The target is elongation factor 1-delta: PMRQVEPPKKVAAAAAVYDEDDDIDLFGSDEEDDKEAARLREERLRQYAEKKAKKPALVAKSSILLDVKPWDDETDMAQLEACVRSVQLDGLTWGASKLVPVGYGIRKLQIQCVVEDDKVGTDMLEEEITKFEEHVQSVDIAAFNKI

The starting design is a 68-residue minibinder: NDALEDYFIYFLAASPFYSDKEFAYYYDKLKNLLKENGDSEEAKDLLETLEEMFGDEIEEVRKRLAAQ

This is the structural model for those sequences.
Amino acid sequence: PMRQVEPPKKVAAAAAVYDEDDDIDLFGSDEEDDKEAARLREERLRQYAEKKAKKPALVAKSSILLDVKPWDDETDMAQLEACVRSVQLDGLTWGASKLVPVGYGIRKLQIQCVVEDDKVGTDMLEEEITKFEEHVQSVDIAAFNKI
Amino acid sequence: NDALEDYFIYFLAASPFYSDKEFAYYYDKLKNLLKENGDSEEAKDLLETLEEMFGDEIEEVRKRLAAQ
């Protein structure tokens, strides 16, 4: 089989260094020292690959769009939004919102937030928001996107 | 982007063949490169990994070089 030189990629660069005649010394060098160095190379590459595979991504976060619905057209939507925004959880950040007509004079609050996935779940958000029983009839997840 | 990890992988692969002087030189060069890109989360992760995998070895290398 013929030797080939490839442009470096992470694995290809390591393979290229391993496969290339990178030193004339390979002909005249001590093979035991070279074999030990090659074993250490493989161990270091494996160790890094294992660490990288086990390392969690950066703090995993998600963007969530919530639909918060009032009981009726008499519900004070400004107060409803204030209640929603008063929910504070470690890993939760509130974003933009708007009121969206849904018929019969009723509007829903559509509000975005960012959560740290391992700290805040959608069930926690729903539970905390529905505690405002005077204003909030229901909460639905309108969109969920990992970021 | 990939350039930082490529240099890191190269150091992993080549370092067993380095003399103490080469090891210290390329370790410092890689460490400085990662620090220069320190706003990058990739650079932060690689710097942490560099120190975790090689922090003891670079200290021993520097001690040997200082004894010369």

The site has two parts. A target helix offers Leu45 and Tyr48 among the positively charged Arg41, Arg44, Lys51 and Lys52, with Lys55 in the following loop. Nearby target strands contribute Lys61, Thr93, Gly95, Gln112, Val114 and Ile147.

All structures and changes in binding described here are computed rather than measured. Each trial makes one or two swaps in the parent, meaning the best binder design so far.

## Trial 1: P16I and D45A

Q: The starting design has no reliable placement on the target, so its contacts are unknown. Is a variant with P16I in helix 1 and D45A in helix 3 predicted to bind worse?

A: Yes, it is worse, and the parent stays. The variant cannot be placed reliably either, so no contact explains the loss.

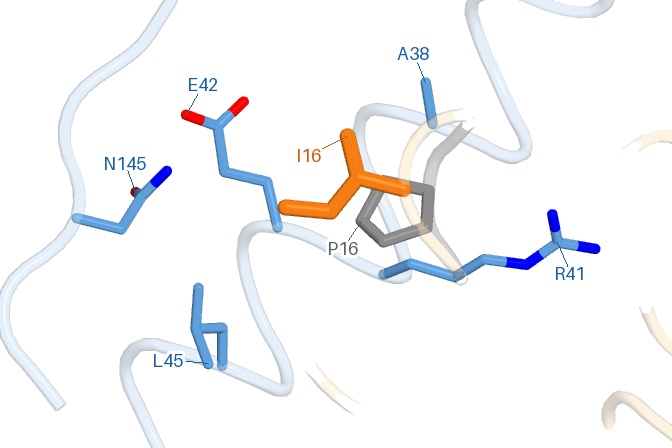
P16I near target Arg41 and Leu45, with the old binder laid onto the new pose, the old side chain gray, the new one orange and target residues blue. These views use one predicted model apiece and draw its polar contacts as dashes; the text goes by what most predictions agree on, which may be fewer bonds.

## Trial 2: F17Y and K29A

Q: F17Y adds a hydroxyl in helix 1, and K29A removes a positive charge from helix 2. Is the modelled binder stronger than the parent, or weaker?

A: Neither; it is about equivalent. Its position on the target remains uncertain, and neither swap is kept.

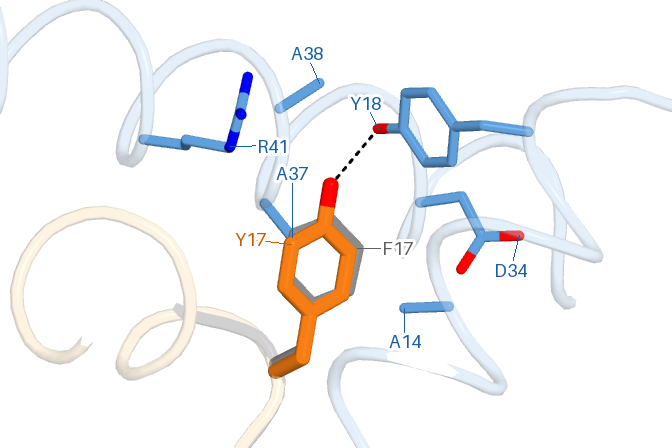
F17Y near target Ala37 and Arg41, with the old binder laid onto the new pose.

## Trial 3: P16W and F54W

Q: P16W and F54W put bulky tryptophans into helices 1 and 3. Would they be a gain or a loss for predicted binding?

A: A loss, so both are dropped. There is still no dependable interface from which to read a reason.

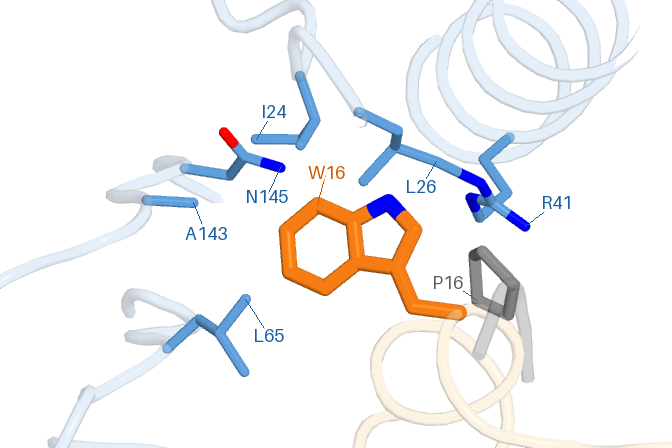
P16W near target Ile24, Leu26 and Arg41, with the old binder laid onto the new pose.

## Trial 4: Y7H and L12I

Q: In helix 1, Y7H brings a smaller ring and L12I moves a side-chain branch closer to the backbone. Do they cost us any predicted binding?

A: No, the design gains, and it becomes the parent. A defined interface appears, with binder Ile12 against target Arg44, Leu45 and Tyr48, while binder His7 makes no lasting contact. Isoleucine may fit this face of the target helix well, although removing the tyrosine could also matter.

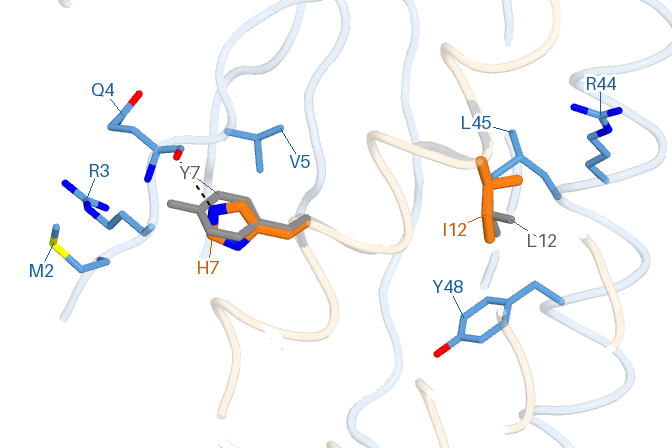
L12I and Y7H with target Arg44, Leu45 and Tyr48, the old binder laid onto the new pose.

## Trial 5: Y10M

Q: Binder Tyr10, in helix 1, hydrogen-bonds to the backbone of target Thr93 and Trp94 and touches Gly95 and Val114. Would Y10M loosen the modelled grip?

A: No, it would tighten it, giving a new parent. Binder Met10 lies against target Thr93, Gly95 and Gln112. The binder shifts, its Asp2 gaining a salt bridge to target Lys61 and its Glu5 meeting target Lys52. A slimmer side chain may let the helix settle better, outweighing the lost hydrogen bonds.

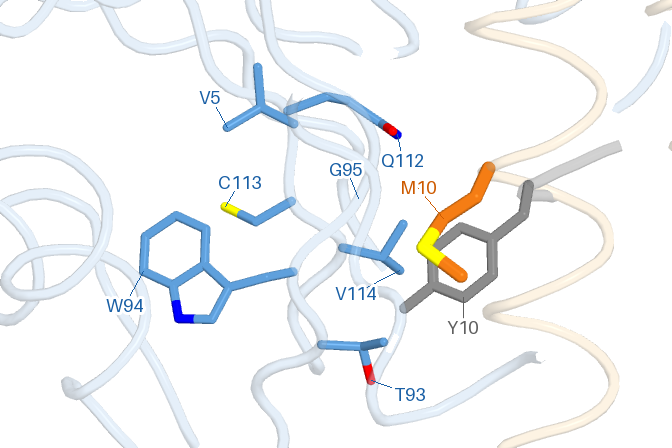
Y10M beside target Thr93, Gly95 and Gln112.

## Trial 6: I9W and S15I

Q: In helix 1, binder Ile9 rests on target Tyr48, Val114 and Ile147, and binder Ser15 hydrogen-bonds to target Arg44. We need predicted binding at least as good as the parent's. Does I9W with S15I clear that bar?

A: No, it falls far short and is discarded. The binder no longer has a clear placement. Tryptophan may crowd the junction of the target's helix and strands, and isoleucine lacks serine's hydroxyl; either could be responsible.

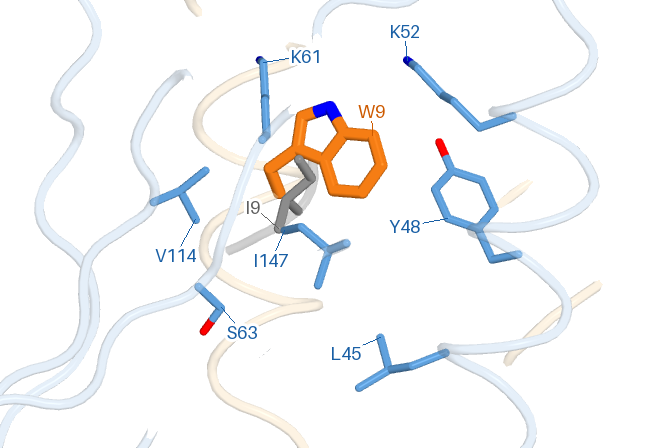
I9W among target Tyr48, Val114 and Ile147.

## Trial 7: F17Y

Q: Binder Phe17, in helix 1, touches target Ala37 and Arg41. Is the F17Y variant expected to bind worse than the parent?

A: No, it is about equivalent, and the parent stays. Binder Tyr17 touches the same residues, although binder Asp2 loses its hydrogen bond and salt bridge to target Lys61. The ring probably does the work, with the hydroxyl adding little.

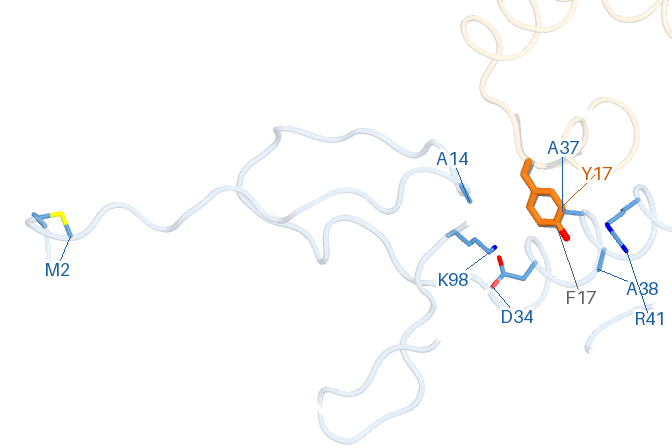
F17Y beside target Ala37 and Arg41.

## Trial 8: E5D and M53F

Q: Binder Glu5, in helix 1, lies along target Tyr48, Lys52 and Lys61, hydrogen-bonding to the tyrosine and salt-bridging both lysines. Binder Met53, in helix 3, touches target Arg44, Gln47 and Tyr48. Do E5D and M53F make a stronger or a weaker predicted binder?

A: A weaker one, so neither is kept. Binder Asp5 retains the polar bonds but loses the packing, and Phe53 trades target Arg44 for Lys51. The binder shifts, and its Asp2 loses the bridge to target Lys61. Longer or more flexible chains may suit these positions, but their effects cannot be separated.

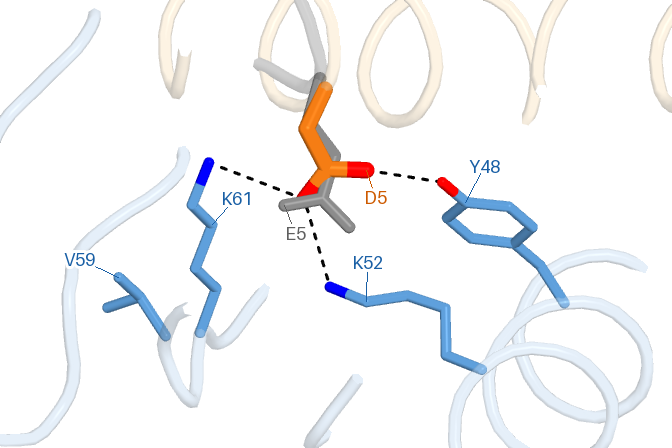
E5D among target Tyr48, Lys52 and Lys61.

## Trial 9: E22R and Y25F

Q: Binder Glu22 and Tyr25, in helix 2, have no consistent contact with the target. Would E22R with Y25F be a gain or a loss for computed binding?

A: A large loss, and the parent stays. The variant has no trustworthy placement, which direct contacts do not explain. Reversing a charge might disturb the binder's fold or reduce its attraction to this positive site.

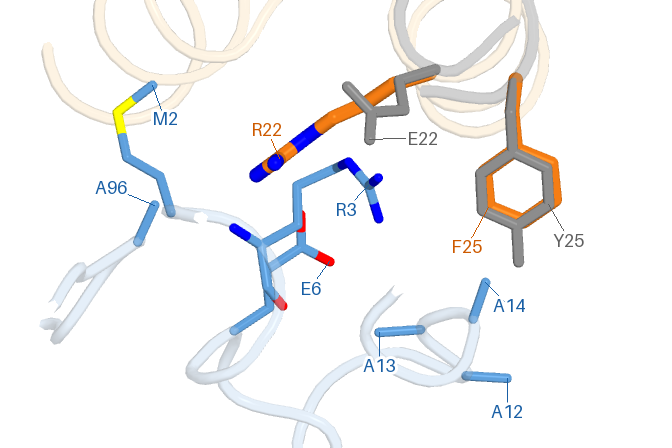
E22R and Y25F with target Met2, Arg3 and Ala96, the variant laid onto the parent's pose.

## Trial 10: M10A and T49D

Q: Binder Met10 touches target Thr93, Gly95 and Gln112, while binder Thr49, in helix 3, touches target Tyr48. Do M10A and T49D cost us any predicted binding?

A: No, they bring a large gain, and this becomes the parent. Binder Ala10 only grazes target Gly95, Gln112 and Val114, and binder Asp49 forms a salt bridge with target Lys55. Binder Asp6 now leans on target Lys61 as Asp2 releases it, and binder Ala13 leaves target Leu45. A small residue facing the strands and an acid facing the loop may both help, but neither swap is tested alone.

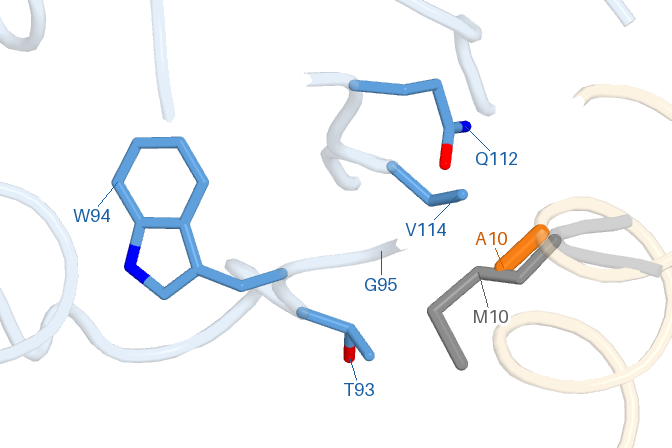
M10A facing target Gly95, Gln112 and Val114.

## Trial 11: D45E

Q: Binder Asp45, in helix 3, just brushes target Lys55. If D45E lengthened it by one carbon, would the modelled binder lose grip?

A: Yes, its grip would loosen, so the swap is dropped. Yet binder Glu45 forms a salt bridge with target Lys55, and binder Ala13 and Phe17 gain packing. The contacts do not explain the loss, though the new acid may compete with binder Asp49 for the same lysine.

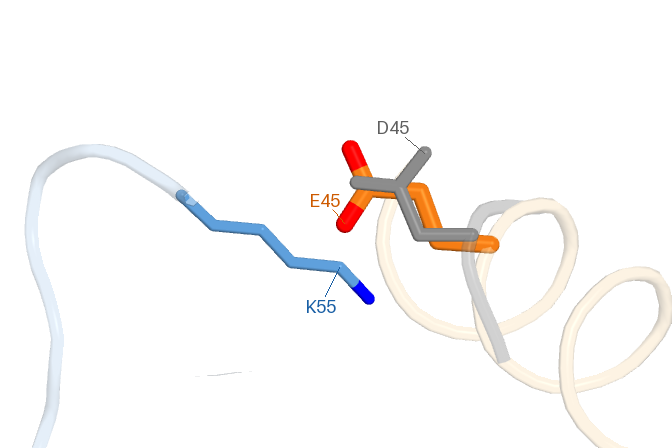
D45E beside target Lys55.

## Trial 12: D6Q and M53L

Q: Binder Asp6, in helix 1, salt-bridges target Lys61, hydrogen-bonds to Thr93 and touches Val114. Binder Met53 spans target Arg44, Gln47, Tyr48 and Lys51. Does D6Q with M53L at least match the parent's predicted binding?

A: No, it falls far short and is set aside. Binder Gln6 adds hydrogen bonds to the backbone of target Gly91 and Val114 but loses the salt bridge, while binder Leu53 reaches only target Tyr48. The lost charge, the shorter reach or both probably outweigh packing gained elsewhere.

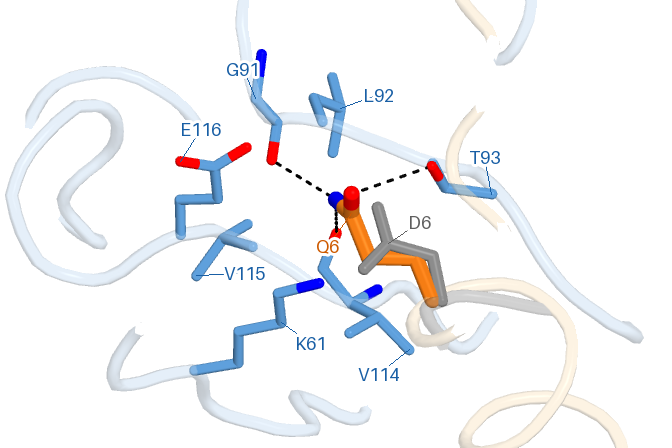
D6Q among target Lys61, Gly91, Thr93 and Val114.

## Trial 13: A3Y and E5W

Q: Binder Ala3, in a loop, skims target Thr93, and binder Glu5 bonds with target Tyr48, Lys52 and Lys61. Is the variant with A3Y and E5W predicted to bind worse?

A: Yes, far worse, and the parent stays. Its placement becomes uncertain. Tryptophan cannot replace glutamate's salt bridges, a plausible cause, though added bulk at binder position 3 may contribute.

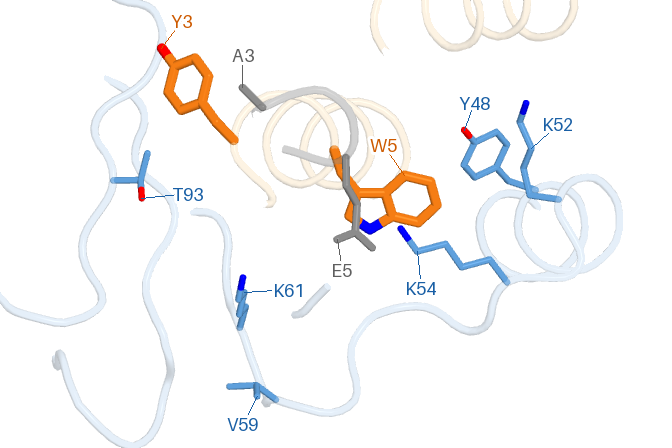
E5W and A3Y with target Tyr48, Lys52, Lys61 and Thr93.

## Trial 14: F54W

Q: Binder Phe54, in helix 3, rests against target Arg44. Is the F54W variant expected to be a stronger binder or a weaker one?

A: A much weaker one, so phenylalanine stays. Binder Trp54 still touches target Arg44, but the binder moves. Its Asp49 gains a bridge to target Lys51, while its Asp6 and Met53 lose packing against target Lys61 and Lys51, respectively. The larger ring probably pushes the interface out of alignment.

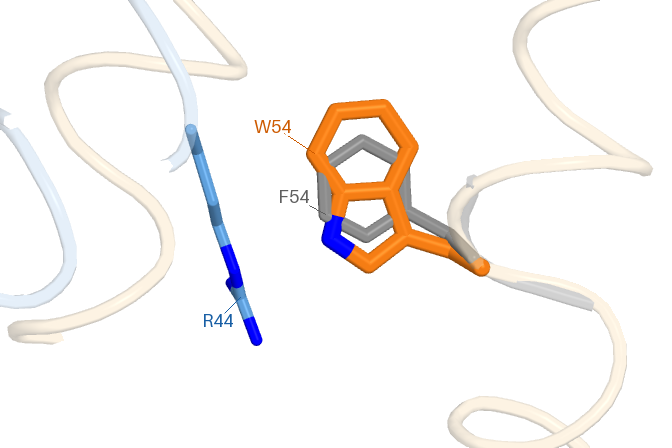
F54W beside target Arg44, with the old binder laid onto the new pose.

## Trial 15: F8Y

Q: Binder Phe8, in helix 1, sits against target Tyr48. Would F8Y be a gain or a loss for predicted binding?

A: A large loss, and the swap is dropped. One added hydroxyl leaves the binder without a reliable placement. It may be crowded or buried without a hydrogen-bond partner, unlike the hydroxyl tolerated at binder position 17.

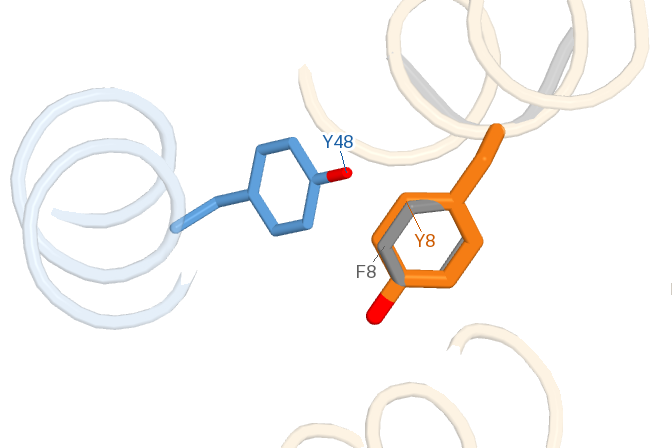
F8Y beside target Tyr48, with the variant laid onto the parent's pose.

## Trial 16: I12L and F17K

Q: Binder Ile12 contacts target Arg44, Leu45 and Tyr48, and binder Phe17 now touches target Ala37 and Lys98. Do I12L and F17K cost us anything in computed binding?

A: Yes, a great deal, and neither is kept. No clear interface remains. Leucine at binder position 12 also accompanied the uncertain early structures, which hints that isoleucine matters, but the new lysine could also be repelled by target Lys98 and Arg41.

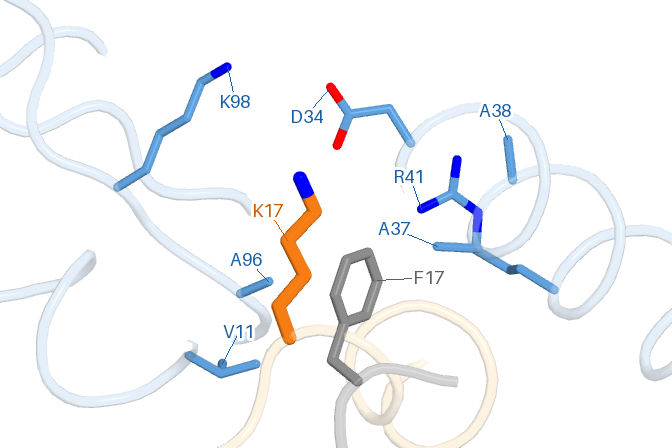
F17K near target Ala37, Arg41 and Lys98.

## Trial 17: D6N and D45E

Q: Binder Asp6 bonds with target Lys61 and Thr93, while binder Asp45 scarcely reaches target Lys55. Would D6N with D45E loosen the predicted grip?

A: Yes, greatly, so the parent stays. Binder Asn6 keeps the packing but replaces the salt bridge with a hydrogen bond, and binder Glu45 again bridges to target Lys55. Since D45E alone costs less, the charge at binder position 6 probably matters.

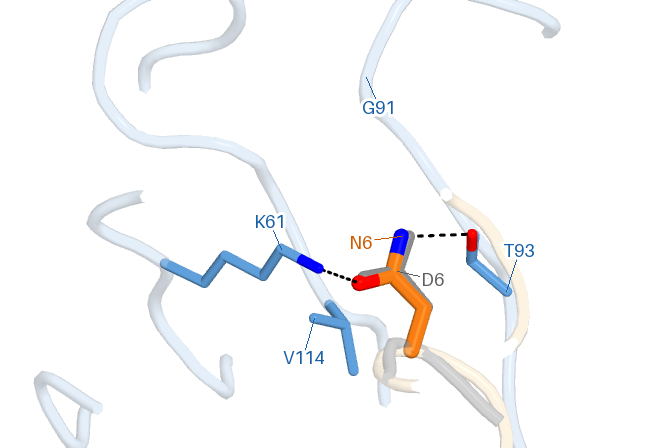
D6N among target Lys61, Thr93 and Val114.

## Trial 18: F8I

Q: F8I replaces the binder ring touching target Tyr48 with a branched hydrocarbon chain. Does its predicted binding clear the bar set by the parent?

A: No, it falls far short and is discarded. The binder cannot be placed with confidence. Since tyrosine also fares badly, this position seems to need both the flat shape and the nonpolar tip of phenylalanine.

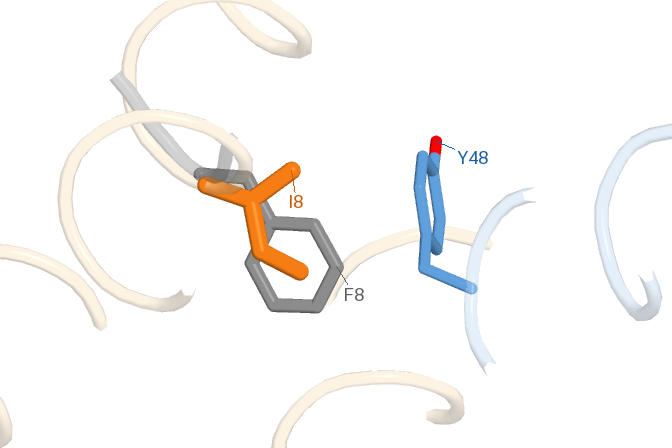
F8I beside target Tyr48, with the variant laid onto the parent's pose.

## What the predictions favor

The best design comes from trial 10 and is predicted to bind far better than the start. It carries Y7H, Y10A (by way of methionine), L12I and T49D.

Its sequence is: NDALEDHFIAFIAASPFYSDKEFAYYYDKLKNLLKENGDSEEAKDLLEDLEEMFGDEIEEVRKRLAAQ

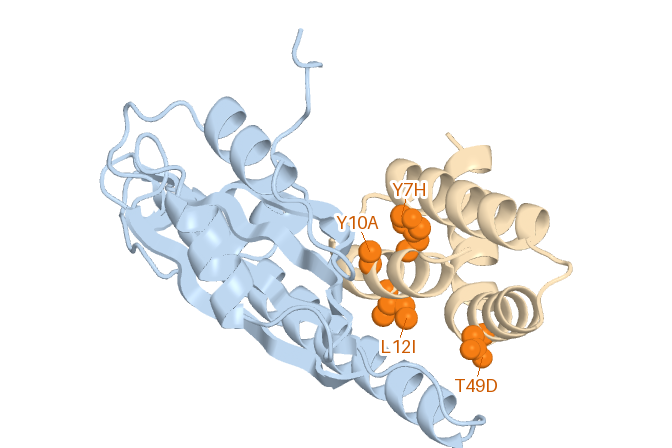
The final complex, with the target pale blue, the binder pale orange and side chains that differ from the start as orange spheres.

The predictions favor a closely fitted nonpolar core around target Tyr48 and Arg44. Binder helix 1 supplies the ring of Phe8 and the branched Ile9 and Ile12, while helix 3 supplies Leu46, flexible Met53 and Phe54. A small residue appears to suit binder position 10, facing the strands, and position 17 accepts phenylalanine or tyrosine.

Around that core, they favor binder acids that meet the target's positive charges: Glu5 with target Lys52 and Lys61, Asp6 with target Lys61, and Asp49 with target Lys55. Binder Glu52 and Glu57, never varied, bridge to target Lys51 and Arg44, and binder Ser15 adds a hydrogen bond to that arginine.

In the binder, the predictions argue against tyrosine or isoleucine at 8, tryptophan at 54 and glutamate at 45. Paired swaps also caution against neutralizing 5 or 6, enlarging 9, replacing Met53, or putting positive charge at 17 or 22. They favor preserving the fit of the core and its surrounding charges over simply adding bulk or contacts.